Mutating a nanobody against a NusA-like factor

Our target is a NusA-like transcription termination signal-binding factor from the DPANN group of archaea, or possibly one domain of it. The site we are looking at spans helices, strands and the loops between them, and it mixes hydrophobic, polar and charged side chains.

Here is the target: MTTLKYDLEVLGYMNYFKRVTKLNPKDCFTAGESIVFFAPEGKAGLAIGKNGQNVALLQDKLKKNIKVMEFGDDAEKLIANYVFPLKPASISISERSGKRIIEIKFNYPRERRSLLANTQTKLKQLKTIVNRYHPEIADLRVLQ

And here is the starting binder, a nanobody: EVQLVESGGGLVQAGGSLRLSCVASGITFDSYFMAWYRQPPGNERDWVATIVNRYTFYADSVKGRFTVSRDNAKNTLYLQMNSLEPEDTATYYCWDFNRRIWGQGTLVTVSS

Modelled complex:
Amino acid sequence: MTTLKYDLEVLGYMNYFKRVTKLNPKDCFTAGESIVFFAPEGKAGLAIGKNGQNVALLQDKLKKNIKVMEFGDDAEKLIANYVFPLKPASISISERSGKRIIEIKFNYPRERRSLLANTQTKLKQLKTIVNRYHPEIADLRVLQ
Amino acid sequence: EVQLVESGGGLVQAGGSLRLSCVASGITFDSYFMAWYRQPPGNERDWVATIVNRYTFYADSVKGRFTVSRDNAKNTLYLQMNSLEPEDTATYYCWDFNRRIWGQGTLVTVSS
């Protein structure tokens, strides 16, 4: 079992999220000018609040862009929720050279380009998140 | 730099339909928290609809007639407007809540 450790800044974000939403975030990390919160599975709508009011309040107070995402226990669900609003056509596990690899495919080239854009920052972060909860997965690849 | 460009406005008869588009430029555009506003002639900008993640919210005056949606393959936010009334006449703007930028607006005129 992986114990998550947070620095004081991220702990502060998580505490403020709890005050605003009244939910314990499953996880929290920074991504450039954004703070991403994983709400417990089934709770993202509650955390966002009516008309997005909780997200708006968090943005105002923390001075960063706020994204609230749904957490998923299995790797496929976690990936699908994280890449939303992108919609993978498939998320599958394969073996390559004896290692377990997740392969993501999109129906539309623009979605694939969106995930790979900006020097693959979003894909790299997704790999970090998947490794955090599913260390048995050696890599993530986005198929053509 | 991200820019928002609305389109799809025009003249329509009462009871008609229009679909507005808001196209985002930029390779990494993320349409997580977006909204539609409208400004009737001579009046303040009014909130119309919001989309955050998969959740949508509507002003009471447009509930049941308007639908906000997104197409991430095209980096586009849509506002489907049905059963249009003369009171819906306004310049419609999209708003990116994360980046705090407005689009230029698209005019919708609903005639009797």

Residues are numbered sequentially along each chain, so these are not standard antibody numbers. Every structure here is computed, and every verdict rests on a predicted interface rather than a measured affinity.

At the start, the nanobody's CDR1 lies against the target strand from K67 to M69 and the helix carrying V55. CDR2 covers the target from A44 to N51, CDR3 reaches the target's Q59, and part of the framework rests near the target's P85. Each mutant is made from the best design so far and compared with it.

Mutant 1. We begin in CDR3, with N to D at position 98. The asparagine makes a hydrogen bond to the target's Q59. This mutant comes out behind in the prediction, and the complex cannot be placed with confidence. Aspartate has nearly the same shape, but it is charged and cannot donate a hydrogen bond, so either difference may be the trouble.

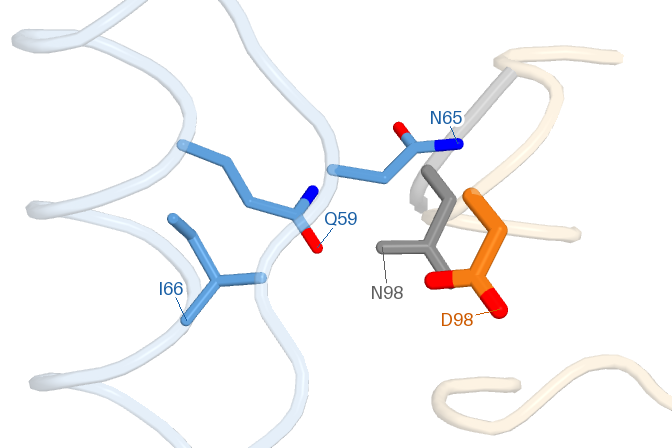
N to D at position 98 beside target Q59, N65 and I66, with the old side chain in gray, the new one in orange and the target's residues in blue. The close-ups each come from a single predicted structure, whose polar contacts are dashed; some don't hold up in repeat predictions, and the text doesn't count them.

Mutant 2. Nearby, we have R to F at position 100, where the arginine only grazes the target's Q59 and D60. The prediction puts this one far behind, with no reliable pose. Such light contact hardly explains so large a drop, though a positive charge probably suits the neighborhood of an aspartate better than a hydrophobic ring does.

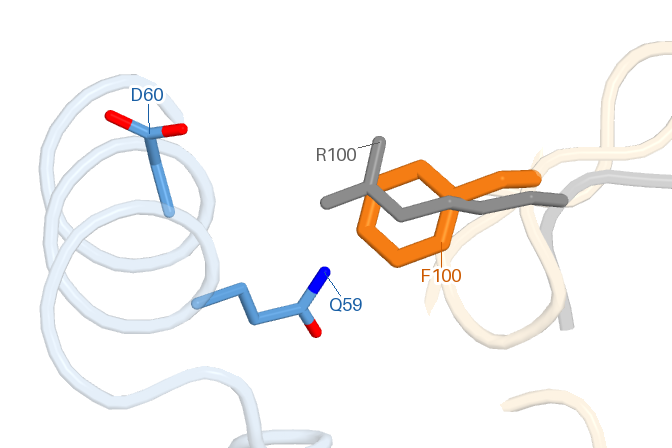
R to F at position 100, shown with target Q59 and D60.

Mutant 3. In CDR2 we try F to Y at position 57. The phenylalanine rests against the target's loop residues K50 and N51. The mutant comes out ahead in the prediction and becomes the best design so far. Tyrosine keeps that packing and adds a hydrogen bond to the backbone of target G49, while the binder's R100 forms a salt bridge with target D60. Either new interaction could contribute to the gain.

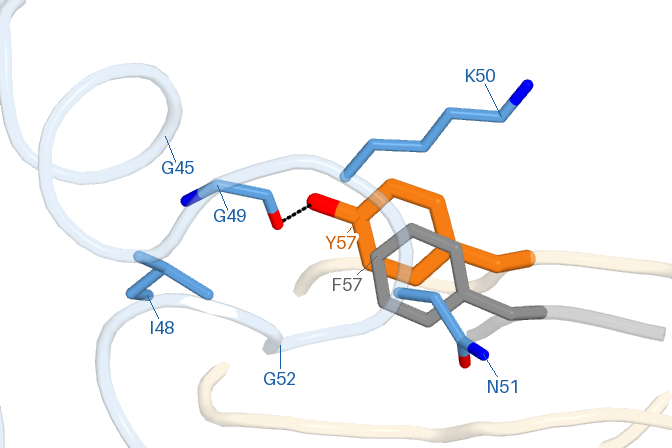
F to Y at position 57, with the target's I48, G49, K50 and N51.

Mutant 4. Now to CDR1, and Y to I at position 32. The tyrosine lies against the target's K67 and M69 and hydrogen-bonds to the backbone of V68. Here the mutant falls far behind, and no trustworthy arrangement emerges. A strand's edge can offer free backbone groups to a partner, and isoleucine presumably lacks both the reach and the hydroxyl to use them.

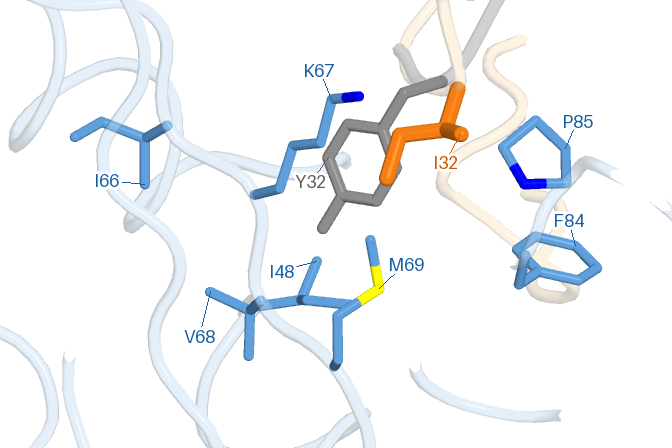
Y to I at position 32, laid onto the earlier design's pose near target K67, V68 and M69.

Mutant 5. Next is V to F at position 52, a CDR2 residue that touches the target's I48. This comes out far behind in the prediction, and the pose is uncertain. Both side chains are hydrophobic, so the likely problem is shape: the ring may be too large for the space.

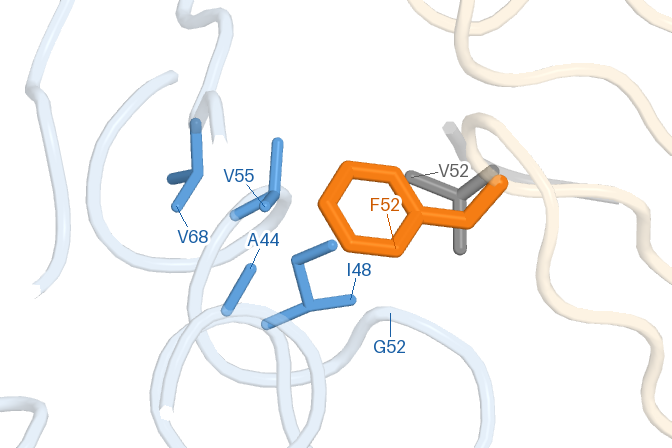
V to F at position 52, laid onto the earlier design's pose among target I48, G52 and V55.

Mutant 6. Here two mutations come together, V to I at position 52 and F to H at position 97. The valine contacts target I48, and the phenylalanine's backbone hydrogen-bonds to target Q59. The pair comes out ahead in the prediction, and we carry both forward. The isoleucine reaches the target's G52 and V55 as well as I48, whereas the histidine only brushes Q59. Better filling of a hydrophobic patch is a plausible reason, but neither mutation is tested alone, so we cannot assign the credit.

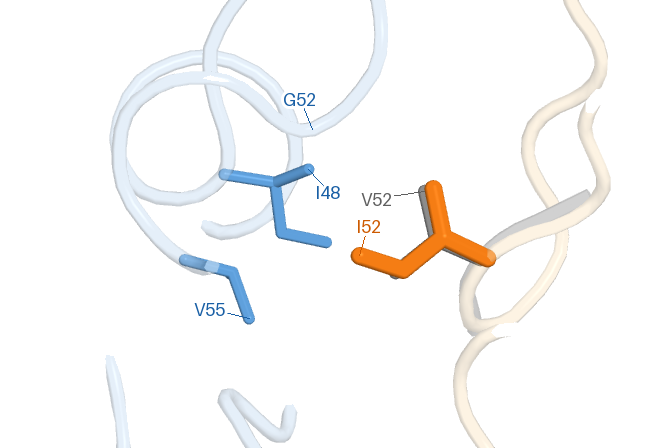
V to I at position 52, with target I48, G52 and V55.

Mutant 7. Another pair follows, I to S at position 52 and Y to V at position 57. The isoleucine sits on target I48, G52 and V55, while the tyrosine covers target K50 and N51 and bonds to the backbone of G49. The prediction leaves this mutant far behind, without a dependable pose. Both mutations shrink a side chain at the interface, and either or both could be responsible.

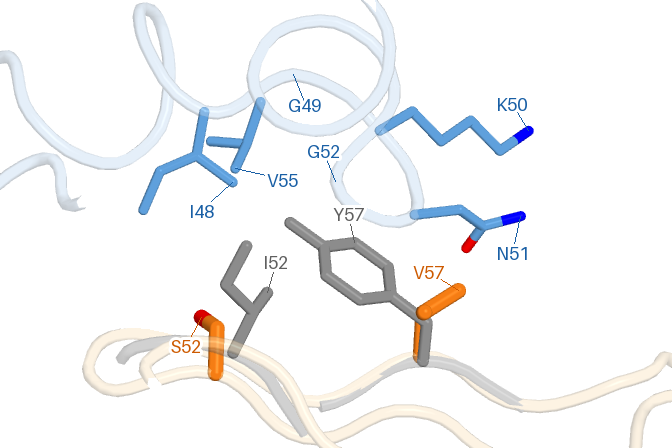
I to S at position 52 and Y to V at position 57, laid onto the earlier design's pose beside target I48 through G52 and V55.

Mutant 8. What about I to T at position 52, on its own? Again we replace the side chain that meets target I48, G52 and V55. It comes out far behind, and the model cannot settle on a complex. Threonine is close to valine in shape, and valine is tolerated here, which suggests that a hydroxyl is unwelcome on this hydrophobic patch.

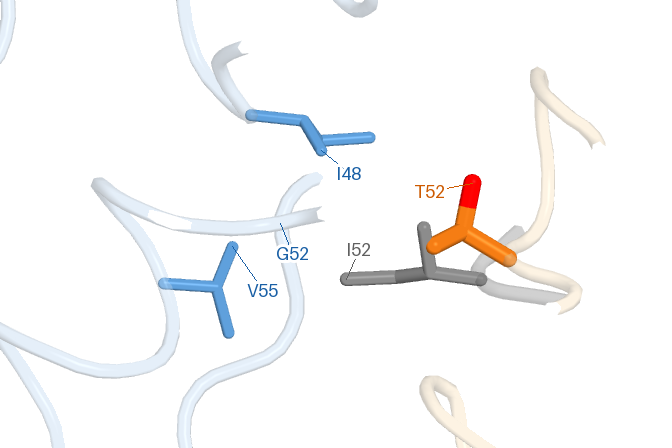
I to T at position 52, laid onto the earlier design's pose with target I48, G52 and V55.

Mutant 9. We move along CDR2 to Y to H at position 55. The tyrosine covers the target's A44, G45 and I48 and hydrogen-bonds to the backbone of G45. In the prediction, this mutant comes out behind. Histidine keeps only the packing against G45, so the smaller ring seems unable to span this stretch of helix.

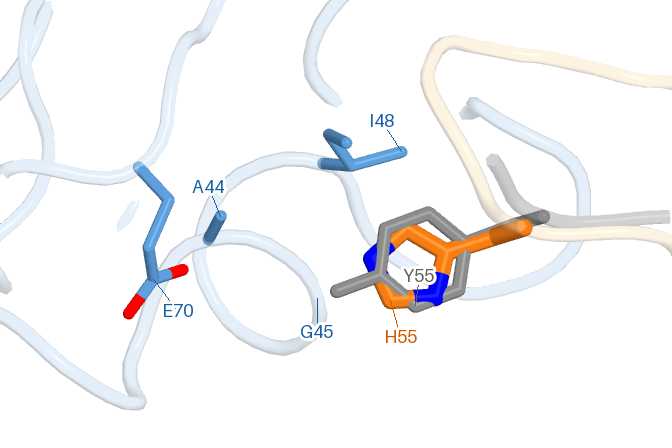
Y to H at position 55, near target A44, G45 and I48.

Mutant 10. Still in CDR2, consider N to Y at position 53. The asparagine now touches the target's I48 and F84 and hydrogen-bonds to the backbone of V68. This mutant comes out ahead and takes over as the best design so far. The tyrosine retains I48 and F84, extends to target A44, M69 and E70, and bonds to the backbone of E70 in place of V68. The binder's H97 also gains a backbone hydrogen bond to target Q59. There appears to be room here for a large ring that buries more surface and still supplies a polar tip.

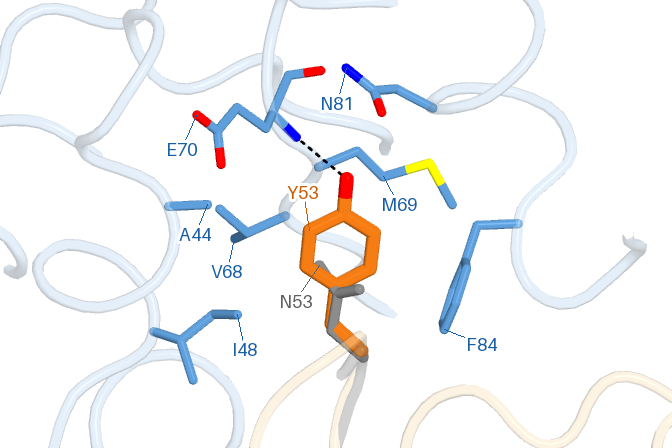
N to Y at position 53, surrounded by target A44, I48, V68, M69, E70 and F84.

Mutant 11. Back in CDR1, we have F to M at position 33. The phenylalanine presses against the target's G52, V55 and A56. The result comes out behind in the prediction. Methionine makes only glancing contact with target N51 and G52. The binder's Y53 gains a bond to the backbone of target N81, but its H97 and N98 lose their bonds to Q59, and its R70 leaves F84. A rigid, flat ring probably fits over these small helix residues better than a flexible chain does.

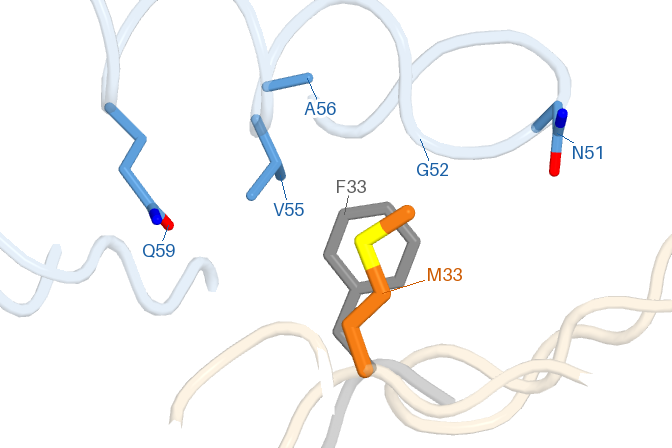
F to M at position 33, with target N51, G52, V55 and A56.

Mutant 12. Now comes Y to V at position 55, replacing the ring that lies over target A44, G45 and I48 and bonds to the G45 backbone. The prediction places it behind. The valine holds no lasting contact with the target. Taken with the histidine mutant, this suggests that the position needs tyrosine's length.

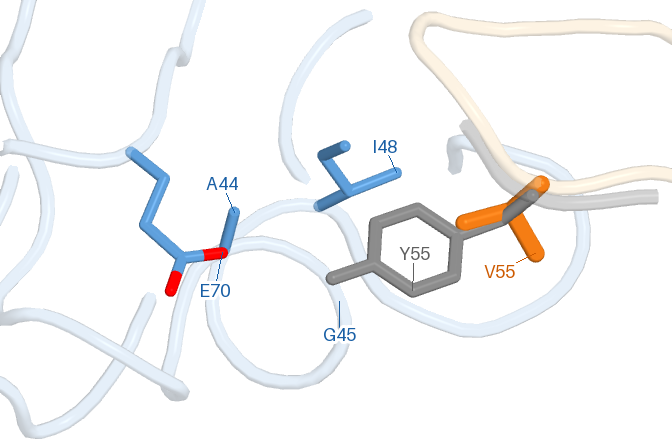
Y to V at position 55, near target A44, G45 and I48.

Mutant 13. We return to CDR3 for N to S at position 98, where the asparagine hydrogen-bonds to target Q59. The mutant comes out ahead in the prediction, and we keep it. Serine bonds to the target's N65 instead. Elsewhere, the binder's Y53 gains a bond to the backbone of target N81, and its A73 loses a backbone bond to target R110. Since aspartate fares worse here, a neutral side chain that can donate a hydrogen bond may be what suits this spot.

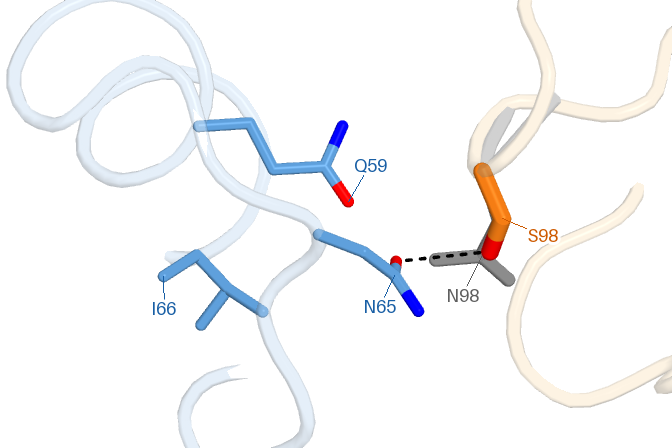
N to S at position 98, beside target Q59, N65 and I66.

Mutant 14. Next is F to G at position 29, a CDR1 residue with no persistent target contact. The two designs come out about level, so the best design so far stands. Glycine makes no lasting contact either, which is consistent with a position outside the interface. What losing the ring would do to the nanobody's own stability is a separate question.

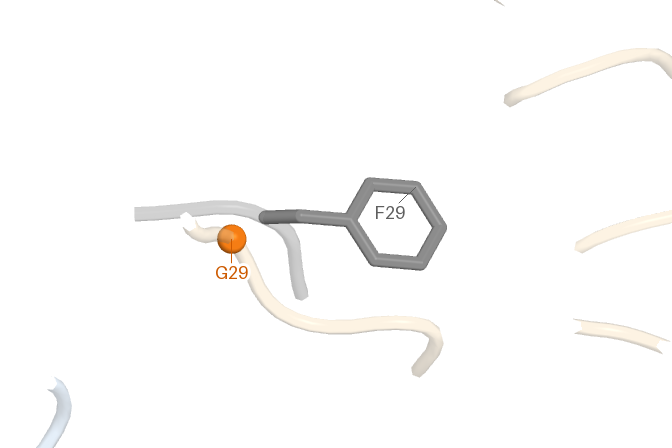
F to G at position 29, with no target residue close enough to be drawn.

Mutant 15. Then we have Y to W at position 57. The tyrosine lies on target K50 and N51 and bonds to the backbone of G49. The prediction is essentially a tie, and tyrosine stays. Tryptophan keeps the packing but loses the bond, while the binder's F33 slips off target A56 and its I52 off target G52 and V55. The contacts don't explain why these losses cost so little, but the G49 bond seems dispensable with this larger ring.

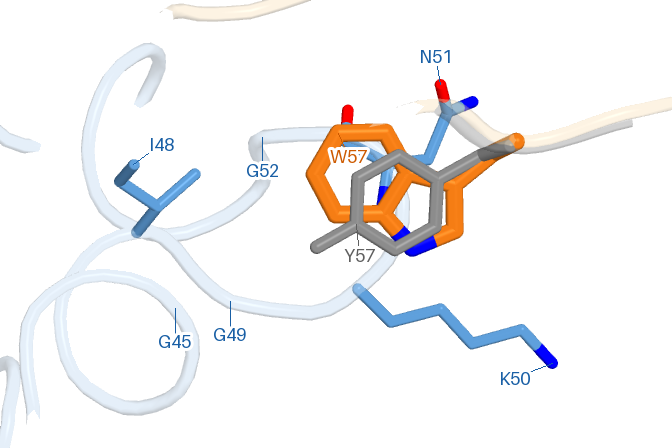
Y to W at position 57, with target I48, G49, K50 and N51.

Mutant 16. Two CDR1 mutations come together: I to Q at position 27 and Y to E at position 32. The isoleucine now touches target R113, and the tyrosine lies on target K67 and V68, bonded to the V68 backbone. This mutant comes out far behind in the prediction. The glutamine has no stable contact. The glutamate forms a salt bridge with K67, but the binder's D30 loses its own bridge to that lysine, and its Y53 loses target M69 and the bond to E70. The binder gains contacts from T28 and D30 to target S114 and from H97 to target A56, apparently too little to compensate. Losing the tyrosine is a likely cause, though we cannot separate the two mutations.

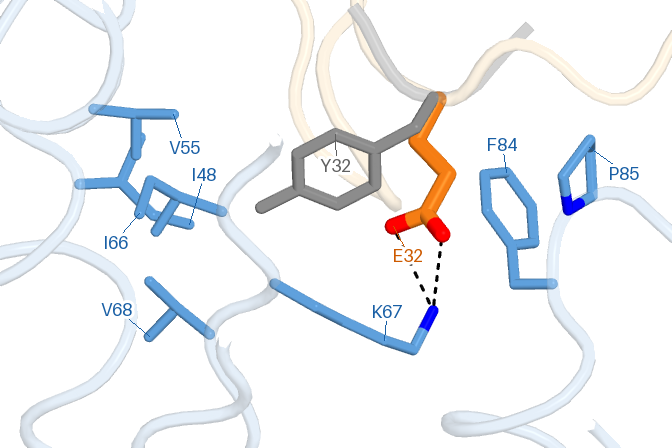
Y to E at position 32, near target I66, K67, V68 and F84.

Mutant 17. Here we try S to P at position 31, where the serine just skims the target's P85. The mutant comes out neither ahead nor behind to any clear degree, and we keep the serine. Proline makes no steady contact, the pose shifts, and the binder's R70 comes away from target P85. The serine's light touch probably contributes little.

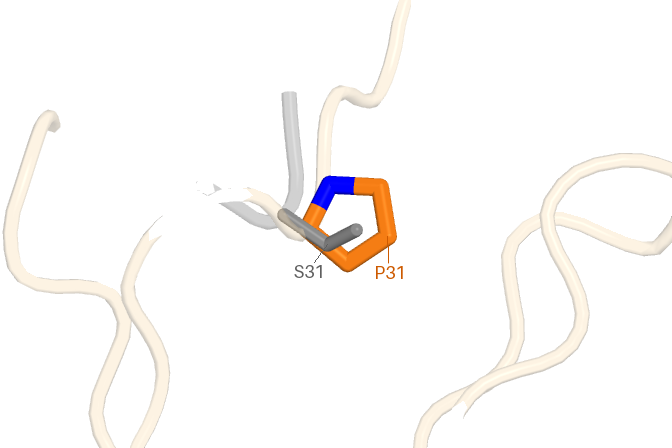
S to P at position 31, with the old binder laid onto the new pose and no target residue close enough to be drawn.

Mutant 18. We take Y to L at position 32, again replacing the ring that meets target K67 and V68 and bonds to the V68 backbone. It comes out far behind in the prediction. Leucine finds company in the target's K67, M69, F84 and P85, but its side chain cannot make a hydrogen bond. The binder's Y53 also loses its bond to target N81, and its R70 loses P85. With isoleucine faring badly too, hydrophobic packing alone seems a poor substitute for a ring that bonds to the strand.

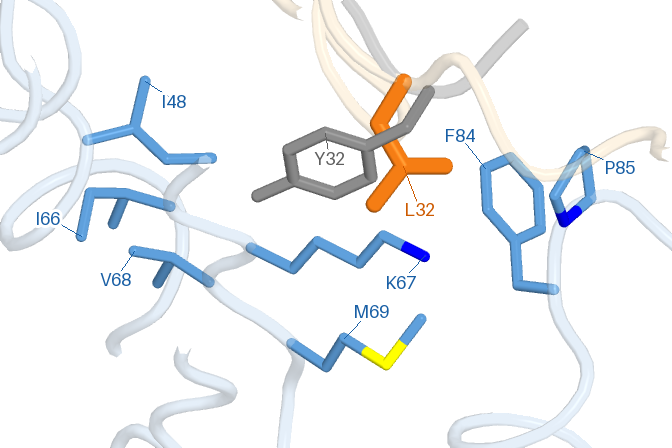
Y to L at position 32, among target K67, V68, M69, F84 and P85.

The best design overall is therefore mutant 13. It carries F to Y at position 57, V to I at position 52, F to H at position 97, N to Y at position 53 and N to S at position 98. In the prediction it comes out far ahead of the start, with a confidently modelled interface.

Here is its sequence: EVQLVESGGGLVQAGGSLRLSCVASGITFDSYFMAWYRQPPGNERDWVATIIYRYTYYADSVKGRFTVSRDNAKNTLYLQMNSLEPEDTATYYCWDHSRRIWGQGTLVTVSS

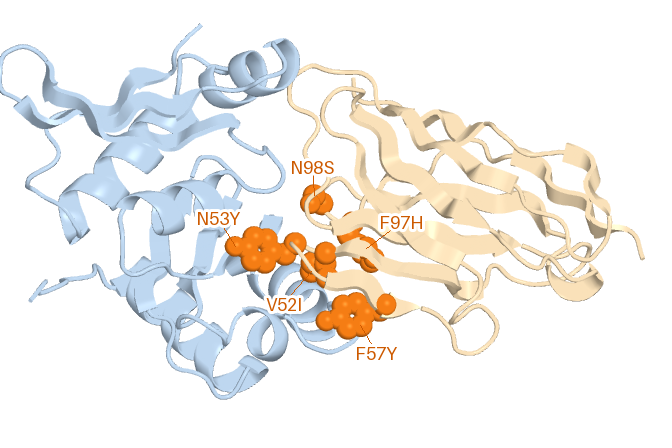
The whole final complex, with the target in pale blue, the binder in pale orange and the side chains that differ from the start as orange spheres.

So what does this target want from a binder? The predictions favor aromatic rings that pack against it while hydrogen-bonding to its backbone. The binder's Y32 does this at target V68, its Y53 at E70 and N81, and its Y55 at G45. Position 57 favors a ring over target K50 and N51, with tyrosine and tryptophan about equal. Position 33 prefers phenylalanine to methionine against the helix at target G52, V55 and A56. Position 52 favors a medium-sized, branched hydrophobic side chain on target I48, such as valine or the isoleucine we keep.

In CDR3, the predictions favor polar partners: serine at position 98 for target N65, and arginine at position 100 for target D60. Binder positions 29 and 31 tolerate the changes we try. The predictions advise against replacing the rings at binder positions 32, 33 and 55 with smaller or non-aromatic side chains, against a bulky ring or a polar group at 52, against aspartate at 98, and against trading the charge at 100 for a hydrophobic ring.